# Mutations in a minibinder against the netrin receptor DCC

The target is a fibronectin type-III domain of the human netrin receptor DCC.

Target sequence: QPSSLHVRPQTNCIIMSWTPPLNPNIVVRGYIIGYGVGSPYAETVRVDSKQRYYSIERLESSSHYVISLKAFNNAGEGVPLYESATTRSITDPT

Starting binder sequence: SYLAGIQRAAARVLRIVRRRLRQVGGDSKARREIRLSIAEVRRVRREARRQRADSPAAFQEFLALARVLLRMVDSAVESAERRRRNQ

This is the structural model for those sequences.
Amino acid sequence: QPSSLHVRPQTNCIIMSWTPPLNPNIVVRGYIIGYGVGSPYAETVRVDSKQRYYSIERLESSSHYVISLKAFNNAGEGVPLYESATTRSITDPT
Amino acid sequence: SYLAGIQRAAARVLRIVRRRLRQVGGDSKARREIRLSIAEVRRVRREARRQRADSPAAFQEFLALARVLLRMVDSAVESAERRRRNQ
């Protein structure tokens, strides 16, 4: 399991950042990002083990997303972290 | 059992979310988002049963997902209420 997950919603994207698992003996092969409206598994993306940041693009504005992040290695997939984020409206730049 | 706990928790979550669906009335955006959450809870419930996910870890993962889905649904309701006030 990653040790933290932070999400920063924009109008049409959500910026994610995370920290790797705390146990230094765990060799992370990569991460699986899930996201969607009402489900963190509508879309999935795999990124390599060096990444600590990802921008989920082409999202609808003013929409409520659920995001998951999990690490994987040769032993399998770790326990996910979940977050929610609401993309901003076109009229609310903050 | 932990699997039975997941089934009971999922049923409770569905009751809550269906109530919230009624609360947003005819707001099509909120209704769509909430219906997608209902489908996700139902899918996870079926998957847990199929895989016989009877462990404390499976139960805790379900609770973590449920918490996030309920928070998202609450936000969708708030957005629908804001849209209604602005009409």
């Amino acid at each position: 399991q990653p040790s933290s997950l932070h999400v920063r919603p924009q109008t049409n994207c959500i910026i994610m950042s995370w920290t790797p698992p705390l146990n230094p003996n765990i060799v992370v092969r990569g991460y699986i990002i899930g996201y969607g409206v009402g489900s963190p598994y509508a879309e999935t993306v795999r990124v390599d083990s060096k990444q600590r940041y990802y921008s989920i693009e082409r999202l609808e504005s003013s929409s409520h997303y659920v995001i998951s992040l999990k690490a994987f290695n040769n032993a399998g997939e770790g326990v996910p972290l979940y977050e929610s984020a609401t993309t901003r409206s076109i009229t609310d730049p903050t | 059992s932990y699997l039975a706990g997941i089934q009971r928790a999922a049923a409770r979550v569905l009751r809550i979310v269906r109530r919230r669906l009624r609360q947003v009335g005819g707001d099509s955006k909120a209704r769509r988002e909430i219906r997608l959450s209902i489908a996700e809870v139902r899918r996870v419930r079926r998957e847990a049963r199929r895989q016989r996910a009877d462990s404390p870890a499976a139960f805790q993962e379900f609770l973590a997902l449920a918490r996030v889905l309920l928070r998202m649904v609450d936000s969708a309701v708030e957005s629908a209420e804001r849209r209604r006030r602005n009409q």

All structures and outcomes described here are computed predictions that have not been verified by measurement.

## Helix 3 along the target's strands

Step 1 introduces Arg43Gln/Ala76Ile into the starting design, and the resulting binder is predicted to bind much worse. Originally, binder Ala76 in helix 3 rests against target His64, while binder Arg43 in helix 2 has no consistent partner. The mutant cannot be placed reliably on the target, so its contacts do not show which mutation is responsible. Neither is kept.

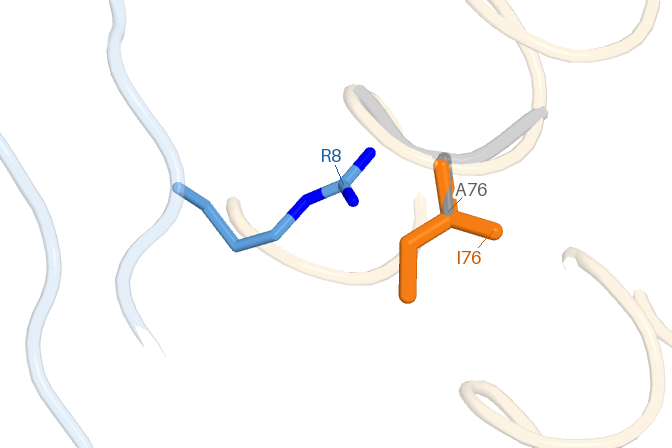
Ala76Ile with target Arg8, the old binder overlaid on the new pose; in close-ups the old side chain is gray, the new one orange and target residues blue. In every panel, a dashed line is a polar contact in that particular model; the text follows the consensus of the predictions, so the two can differ.

Step 2 makes Ala76Gln alone, and there is reason to expect much weaker binding. Again, no dependable binding mode emerges. A long polar side chain probably fits poorly where alanine meets target His64, and the starting design remains the best so far.

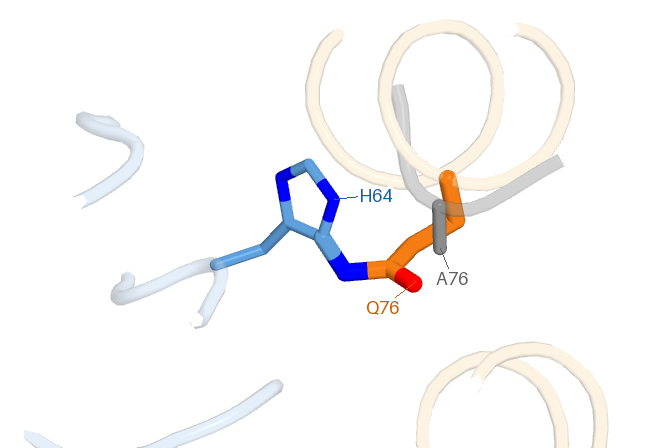
Ala76Gln with target His64.

Step 3, Leu65Tyr, is flagged for a large predicted loss of affinity. Binder Leu65 lies against target Pro40 and Tyr82, whereas the tyrosine variant has no well-defined position on the target. The larger, rigid ring may not fit the space between these residues, and leucine stays.

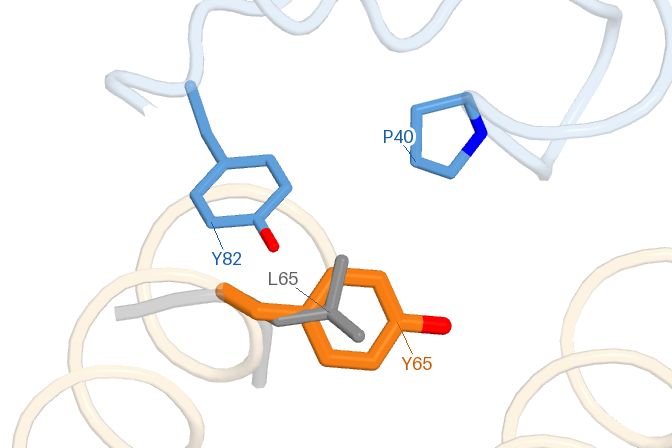
Leu65Tyr with target Pro40 and Tyr82.

In step 4, Met72Gln is predicted to disfavor binding. Binder Met72 contacts target Gly38, His64 and Val66, and glutamine retains only His64 and Val66. Binder Leu69 gains contact with target Val66, but binder Glu33 and Ser75 lose hydrogen bonds to target His64. A polar amide may suit this partly nonpolar patch less well than methionine and unsettle its neighbors. The mutation is dropped.

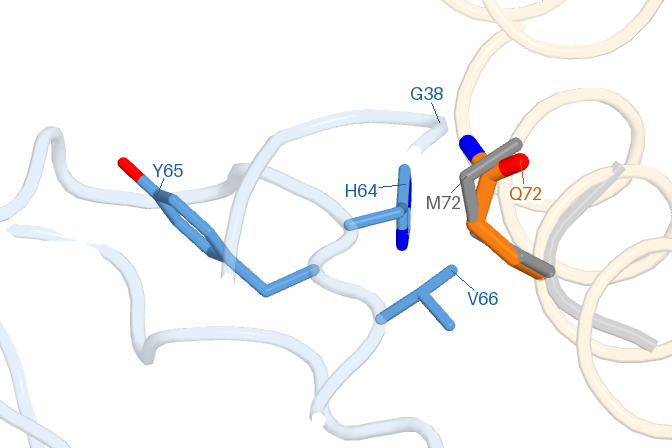
Met72Gln with target Gly38, His64, Tyr65 and Val66.

With Leu69Ser/Ser75Asn in place in step 5, the binder is modelled as binding worse. Binder Leu69 only grazes target Gly38 and Val66, and serine makes no lasting contact there. Binder Ser75 lies against target His64 and hydrogen-bonds to it through the binder backbone, whereas asparagine merely brushes target His64 and Ser84.

Elsewhere, binder Glu61 gains a hydrogen bond to target Tyr41, but binder Glu40 loses contact with target Pro40, and binder Arg71 loses its salt bridge to target Glu83. Either mutation could account for the decline, and both are discarded.

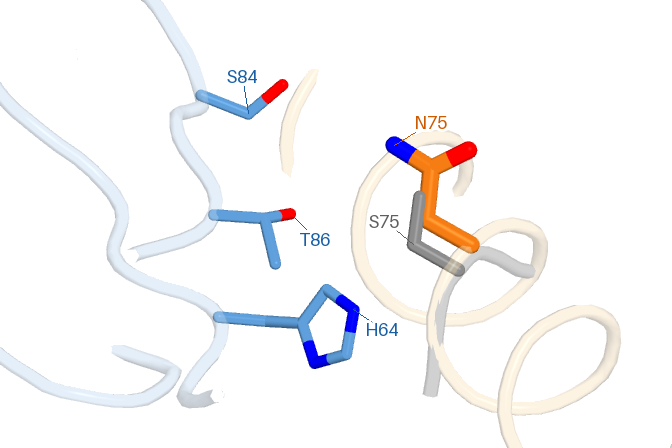
Ser75Asn with target His64, Ser84 and Thr86.

## Helices 2 and 3 at the target's Gly38–Tyr41 loop and His64

Step 6 introduces Glu40Phe/Ala76Val, which is expected to make binding much stronger. Binder Glu40 contacts target Ser39 and Pro40, with a hydrogen bond to Ser39. Phenylalanine gives up that bond but covers both residues and reaches target Tyr41. Binder Val76 keeps the contact that alanine makes with target His64.

The surrounding interface also shifts. Binder Ser37 gains a hydrogen bond to the backbone of target Gly38, and binder Glu61 and Met72 reach target Val79 and Ser84, respectively. Binder Leu65, Val68 and Ser75 lose their respective packing against target Pro40, Val66 and His64.

An aromatic ring plausibly suits the proline and tyrosine of this loop, and valine may add nonpolar surface while staying more compact than isoleucine or glutamine. The two contributions cannot be separated. The double mutant becomes the best design so far.

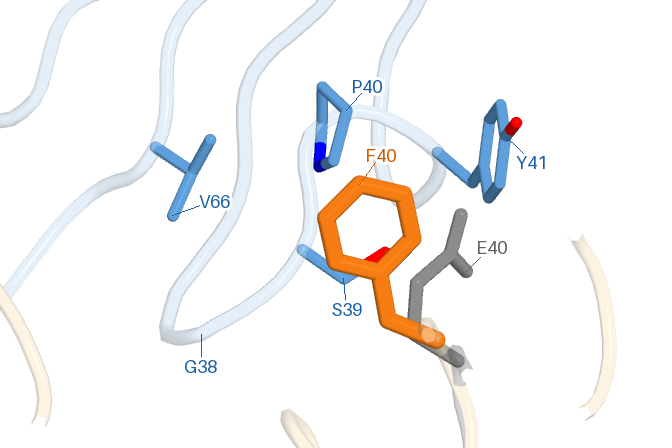
Glu40Phe with target Gly38, Ser39, Pro40, Tyr41 and Val66.

Step 7 adds Glu33Thr, and the prediction points to a gain in affinity. Binder Glu33 touches target Val37 and His64 and hydrogen-bonds to both the backbone and side chain of that histidine. Threonine keeps only the Val37 contact, while binder Lys29 gains a hydrogen bond to the backbone of target Ser61.

The contacts alone do not readily explain the gain. One possibility is that threonine suits the nonpolar valine and avoids the cost of partly burying a charge. Thr33 is carried forward.

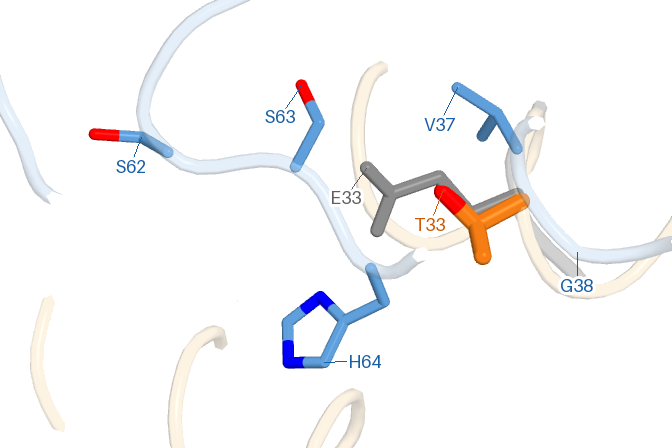
Glu33Thr with target Val37, Gly38, Ser62, Ser63 and His64.

## The patch around target His64 and Val66

In step 8, Met72Thr has a roughly neutral influence on predicted binding. Threonine retains methionine's contacts with target His64 and Val66 but not those with Gly38 and Ser84, and binder Arg71 gains a hydrogen bond to target Ser84. Loss of the Gly38 contact is therefore unlikely to explain the glutamine result in step 4 by itself, although the backgrounds differ. Threonine's methyl group may preserve enough nonpolar packing. The best design so far keeps Met72.

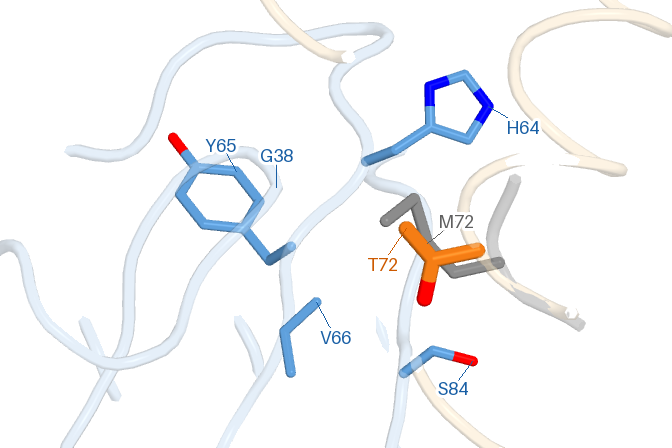
Met72Thr with target Gly38, His64, Tyr65, Val66 and Ser84.

With Ser79Asn in step 9, the binder is predicted to bind about as well as before. Binder Ser79 only skims target His64, and asparagine makes fuller contact. However, binder Arg71 loses its salt bridge to target Glu83, and binder Ser75 loses its backbone hydrogen bond to target His64. These changes may offset each other, and the mutation is not kept.

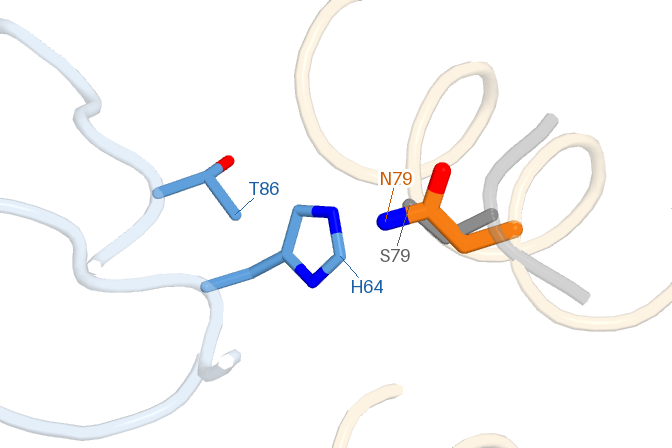
Ser79Asn with target His64 and Thr86.

Step 10 makes Leu69Phe, and there is reason to expect weaker binding. Binder Leu69 has marginal contact with target Gly38 and Val66, while phenylalanine grazes only Gly38. So small a difference explains little, though the added bulk evidently brings no added packing against the target. Leucine is retained.

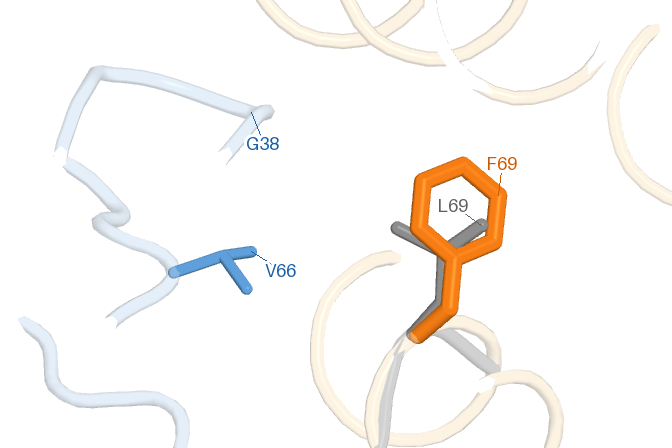
Leu69Phe with target Gly38 and Val66.

Step 11, Phe40His/Met72Tyr, shows a large computed loss of affinity. Binder Phe40 covers target Ser39, Pro40 and Tyr41, and binder Met72 spans target Gly38, His64, Val66 and Ser84. With both replaced, the model finds no trustworthy arrangement of the complex. Histidine may be too polar for the loop, or tyrosine too bulky for the central patch, and the pair is rejected.

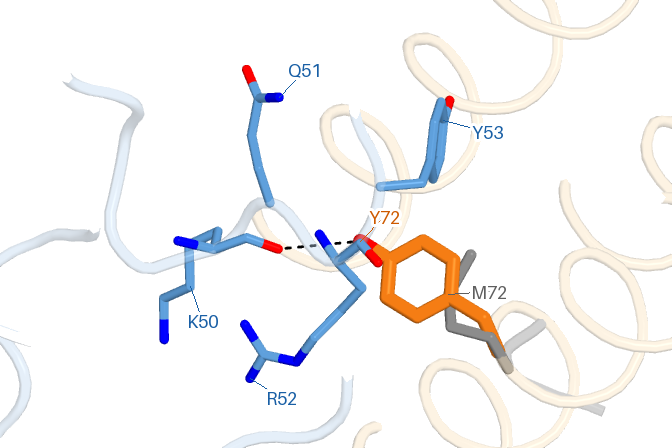
Met72Tyr with target Lys50, Gln51, Arg52 and Tyr53, the old binder overlaid on the new pose.

## Loop backbones and the surfaces at target Tyr82 and Val37

In step 12, Ser37Thr is predicted to favor binding. Both serine and threonine at this helix 2 position hydrogen-bond to the backbone of target Gly38, and binder Leu69 now settles against target Val66. The extra methyl group may restrict the hydroxyl's orientation or subtly adjust how the helices sit, while preserving the bond. Thr37 joins the best design so far.

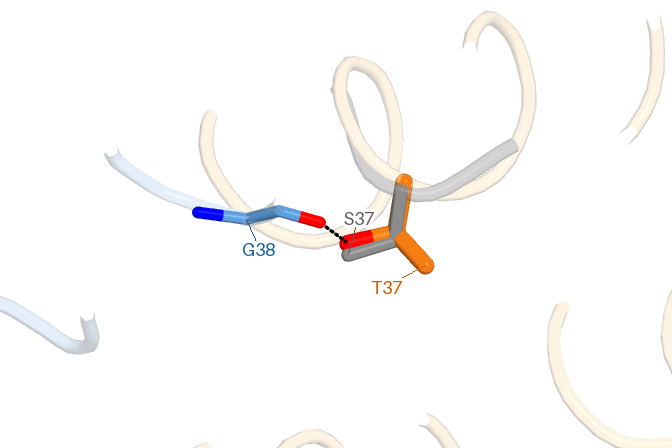
Ser37Thr with target Gly38.

With Lys29Thr/Leu65Ile in step 13, modelled binding stays about the same. Binder Lys29 hydrogen-bonds to the backbones of target Ser61 and Ser62 and lies along target Ser62 and Ser63, whereas threonine has no stable partner. Binder Ile65 touches target Tyr82, as leucine does. The lysine's contacts may contribute little, or isoleucine may compensate for their loss. Neither mutation is carried forward.

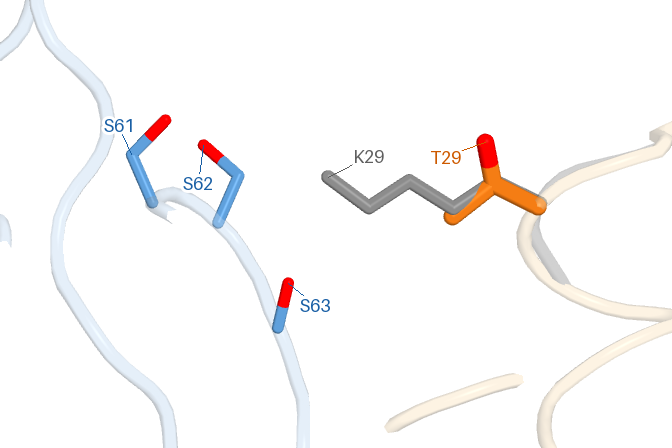
Lys29Thr with target Ser61, Ser62 and Ser63.

Step 14 introduces Leu65Arg, which is expected to weaken binding. Arginine still lies against target Tyr82, but other contacts rearrange. Binder Leu36 moves from target Val37 to Gly38, and binder Phe40 reaches target Tyr82. Binder Lys29 and Glu61 lose packing against target Ser62 and Pro80, respectively. A long, charged side chain in this nonpolar region may shift the whole binder, and Leu65 stays.

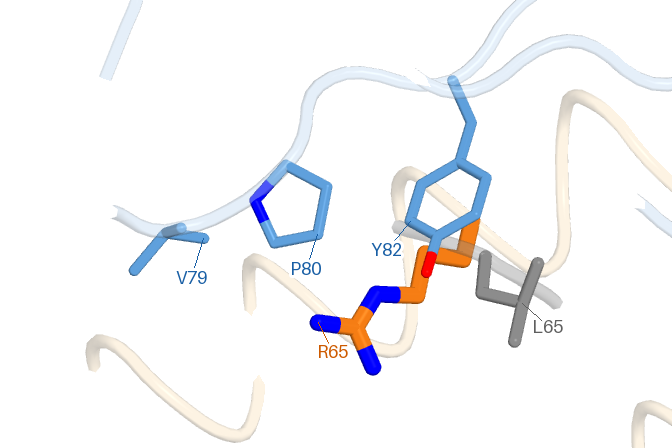
Leu65Arg with target Val79, Pro80 and Tyr82.

Step 15, Leu65Trp/Val68Tyr, is flagged for a steep drop in predicted affinity. Binder Leu65 and Val68 both meet target Tyr82, and Val68 also touches target Glu83 and Ser84. The mutant's placement on the target is too uncertain to assign contacts. Crowding by large rings would agree with step 3, but neither mutation is isolated here, and both are dropped.

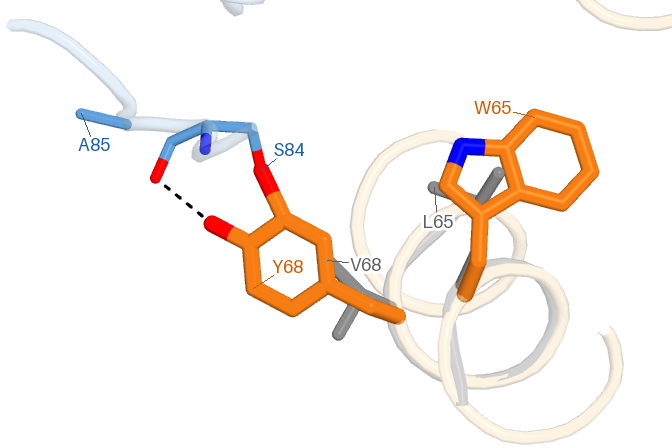
Leu65Trp/Val68Tyr with target Ser84 and Ala85, the old binder overlaid on the new pose.

In step 16, Thr33Leu/Val76Leu is predicted to strongly disfavor binding. Binder Thr33 rests on target Val37 and binder Val76 on target His64, but the double mutant yields no reliable complex. Together with the isoleucine and glutamine variants, this suggests limited room at binder position 76, although Leu33 may also contribute. The pair is not kept.

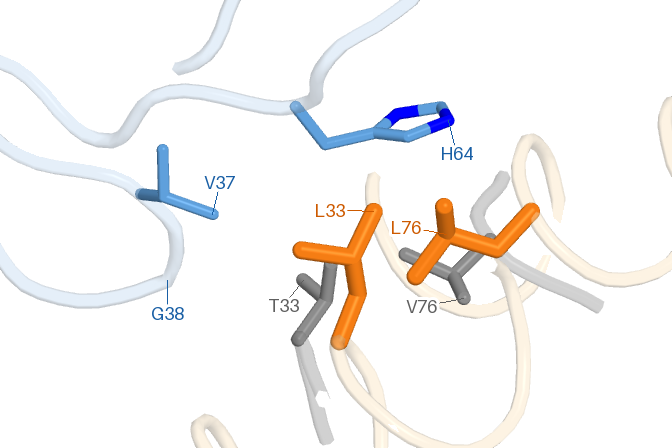
Thr33Leu/Val76Leu with target Val37, Gly38 and His64.

## The interface as a whole

The best design overall is that of step 12, carrying Glu33Thr/Ser37Thr/Glu40Phe/Ala76Val. It is predicted to bind much better than the starting design, and its interface is modelled with confidence.

Final binder sequence: SYLAGIQRAAARVLRIVRRRLRQVGGDSKARRTIRLTIAFVRRVRREARRQRADSPAAFQEFLALARVLLRMVDSVVESAERRRRNQ

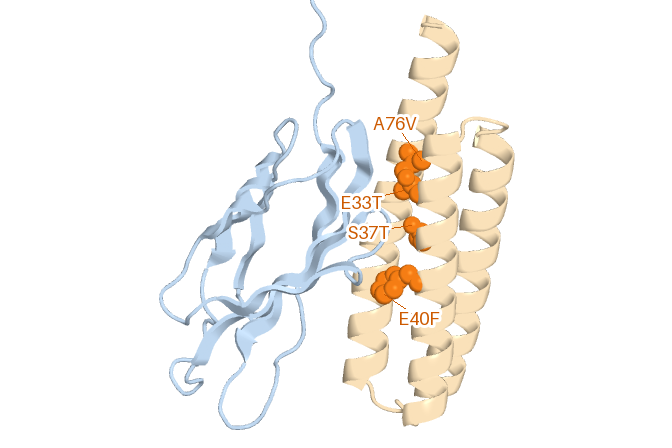
The final complex, with the target pale blue, the binder pale orange and the side chains that differ from the start as orange spheres.

On binder helix 2, the predictions favor threonine at position 33, which joins Leu36 against target Val37, and threonine at position 37, which hydrogen-bonds to the backbone of target Gly38. They also favor phenylalanine at position 40 over target Ser39, Pro40 and Tyr41, although its benefit is seen only together with binder Val76.

On binder helix 3, they favor nonpolar side chains of modest size. Leu65 and Val68 meet target Tyr82, Leu69 meets target Val66, Met72 spans target His64 and Val66, and a compact Val76 sits against target His64. Threonine is tolerated at position 72, and isoleucine appears tolerated at 65.

Polar contacts surround this core in the final model. Binder Arg32 and Arg71 form salt bridges with target Glu60 and Glu83, respectively. Binder Arg43 hydrogen-bonds to target Tyr41, binder Glu61 to target Tyr82, and binder Ser75 and Ser79 to target His64. Their individual value is not established, and step 7 shows that a design can lose hydrogen bonds and still improve.

The predictions argue against large aromatic residues or arginine at binder position 65, phenylalanine at 69 and glutamine at 72. Side chains larger than valine at 76 are also disfavored, though that evidence comes partly from paired mutations.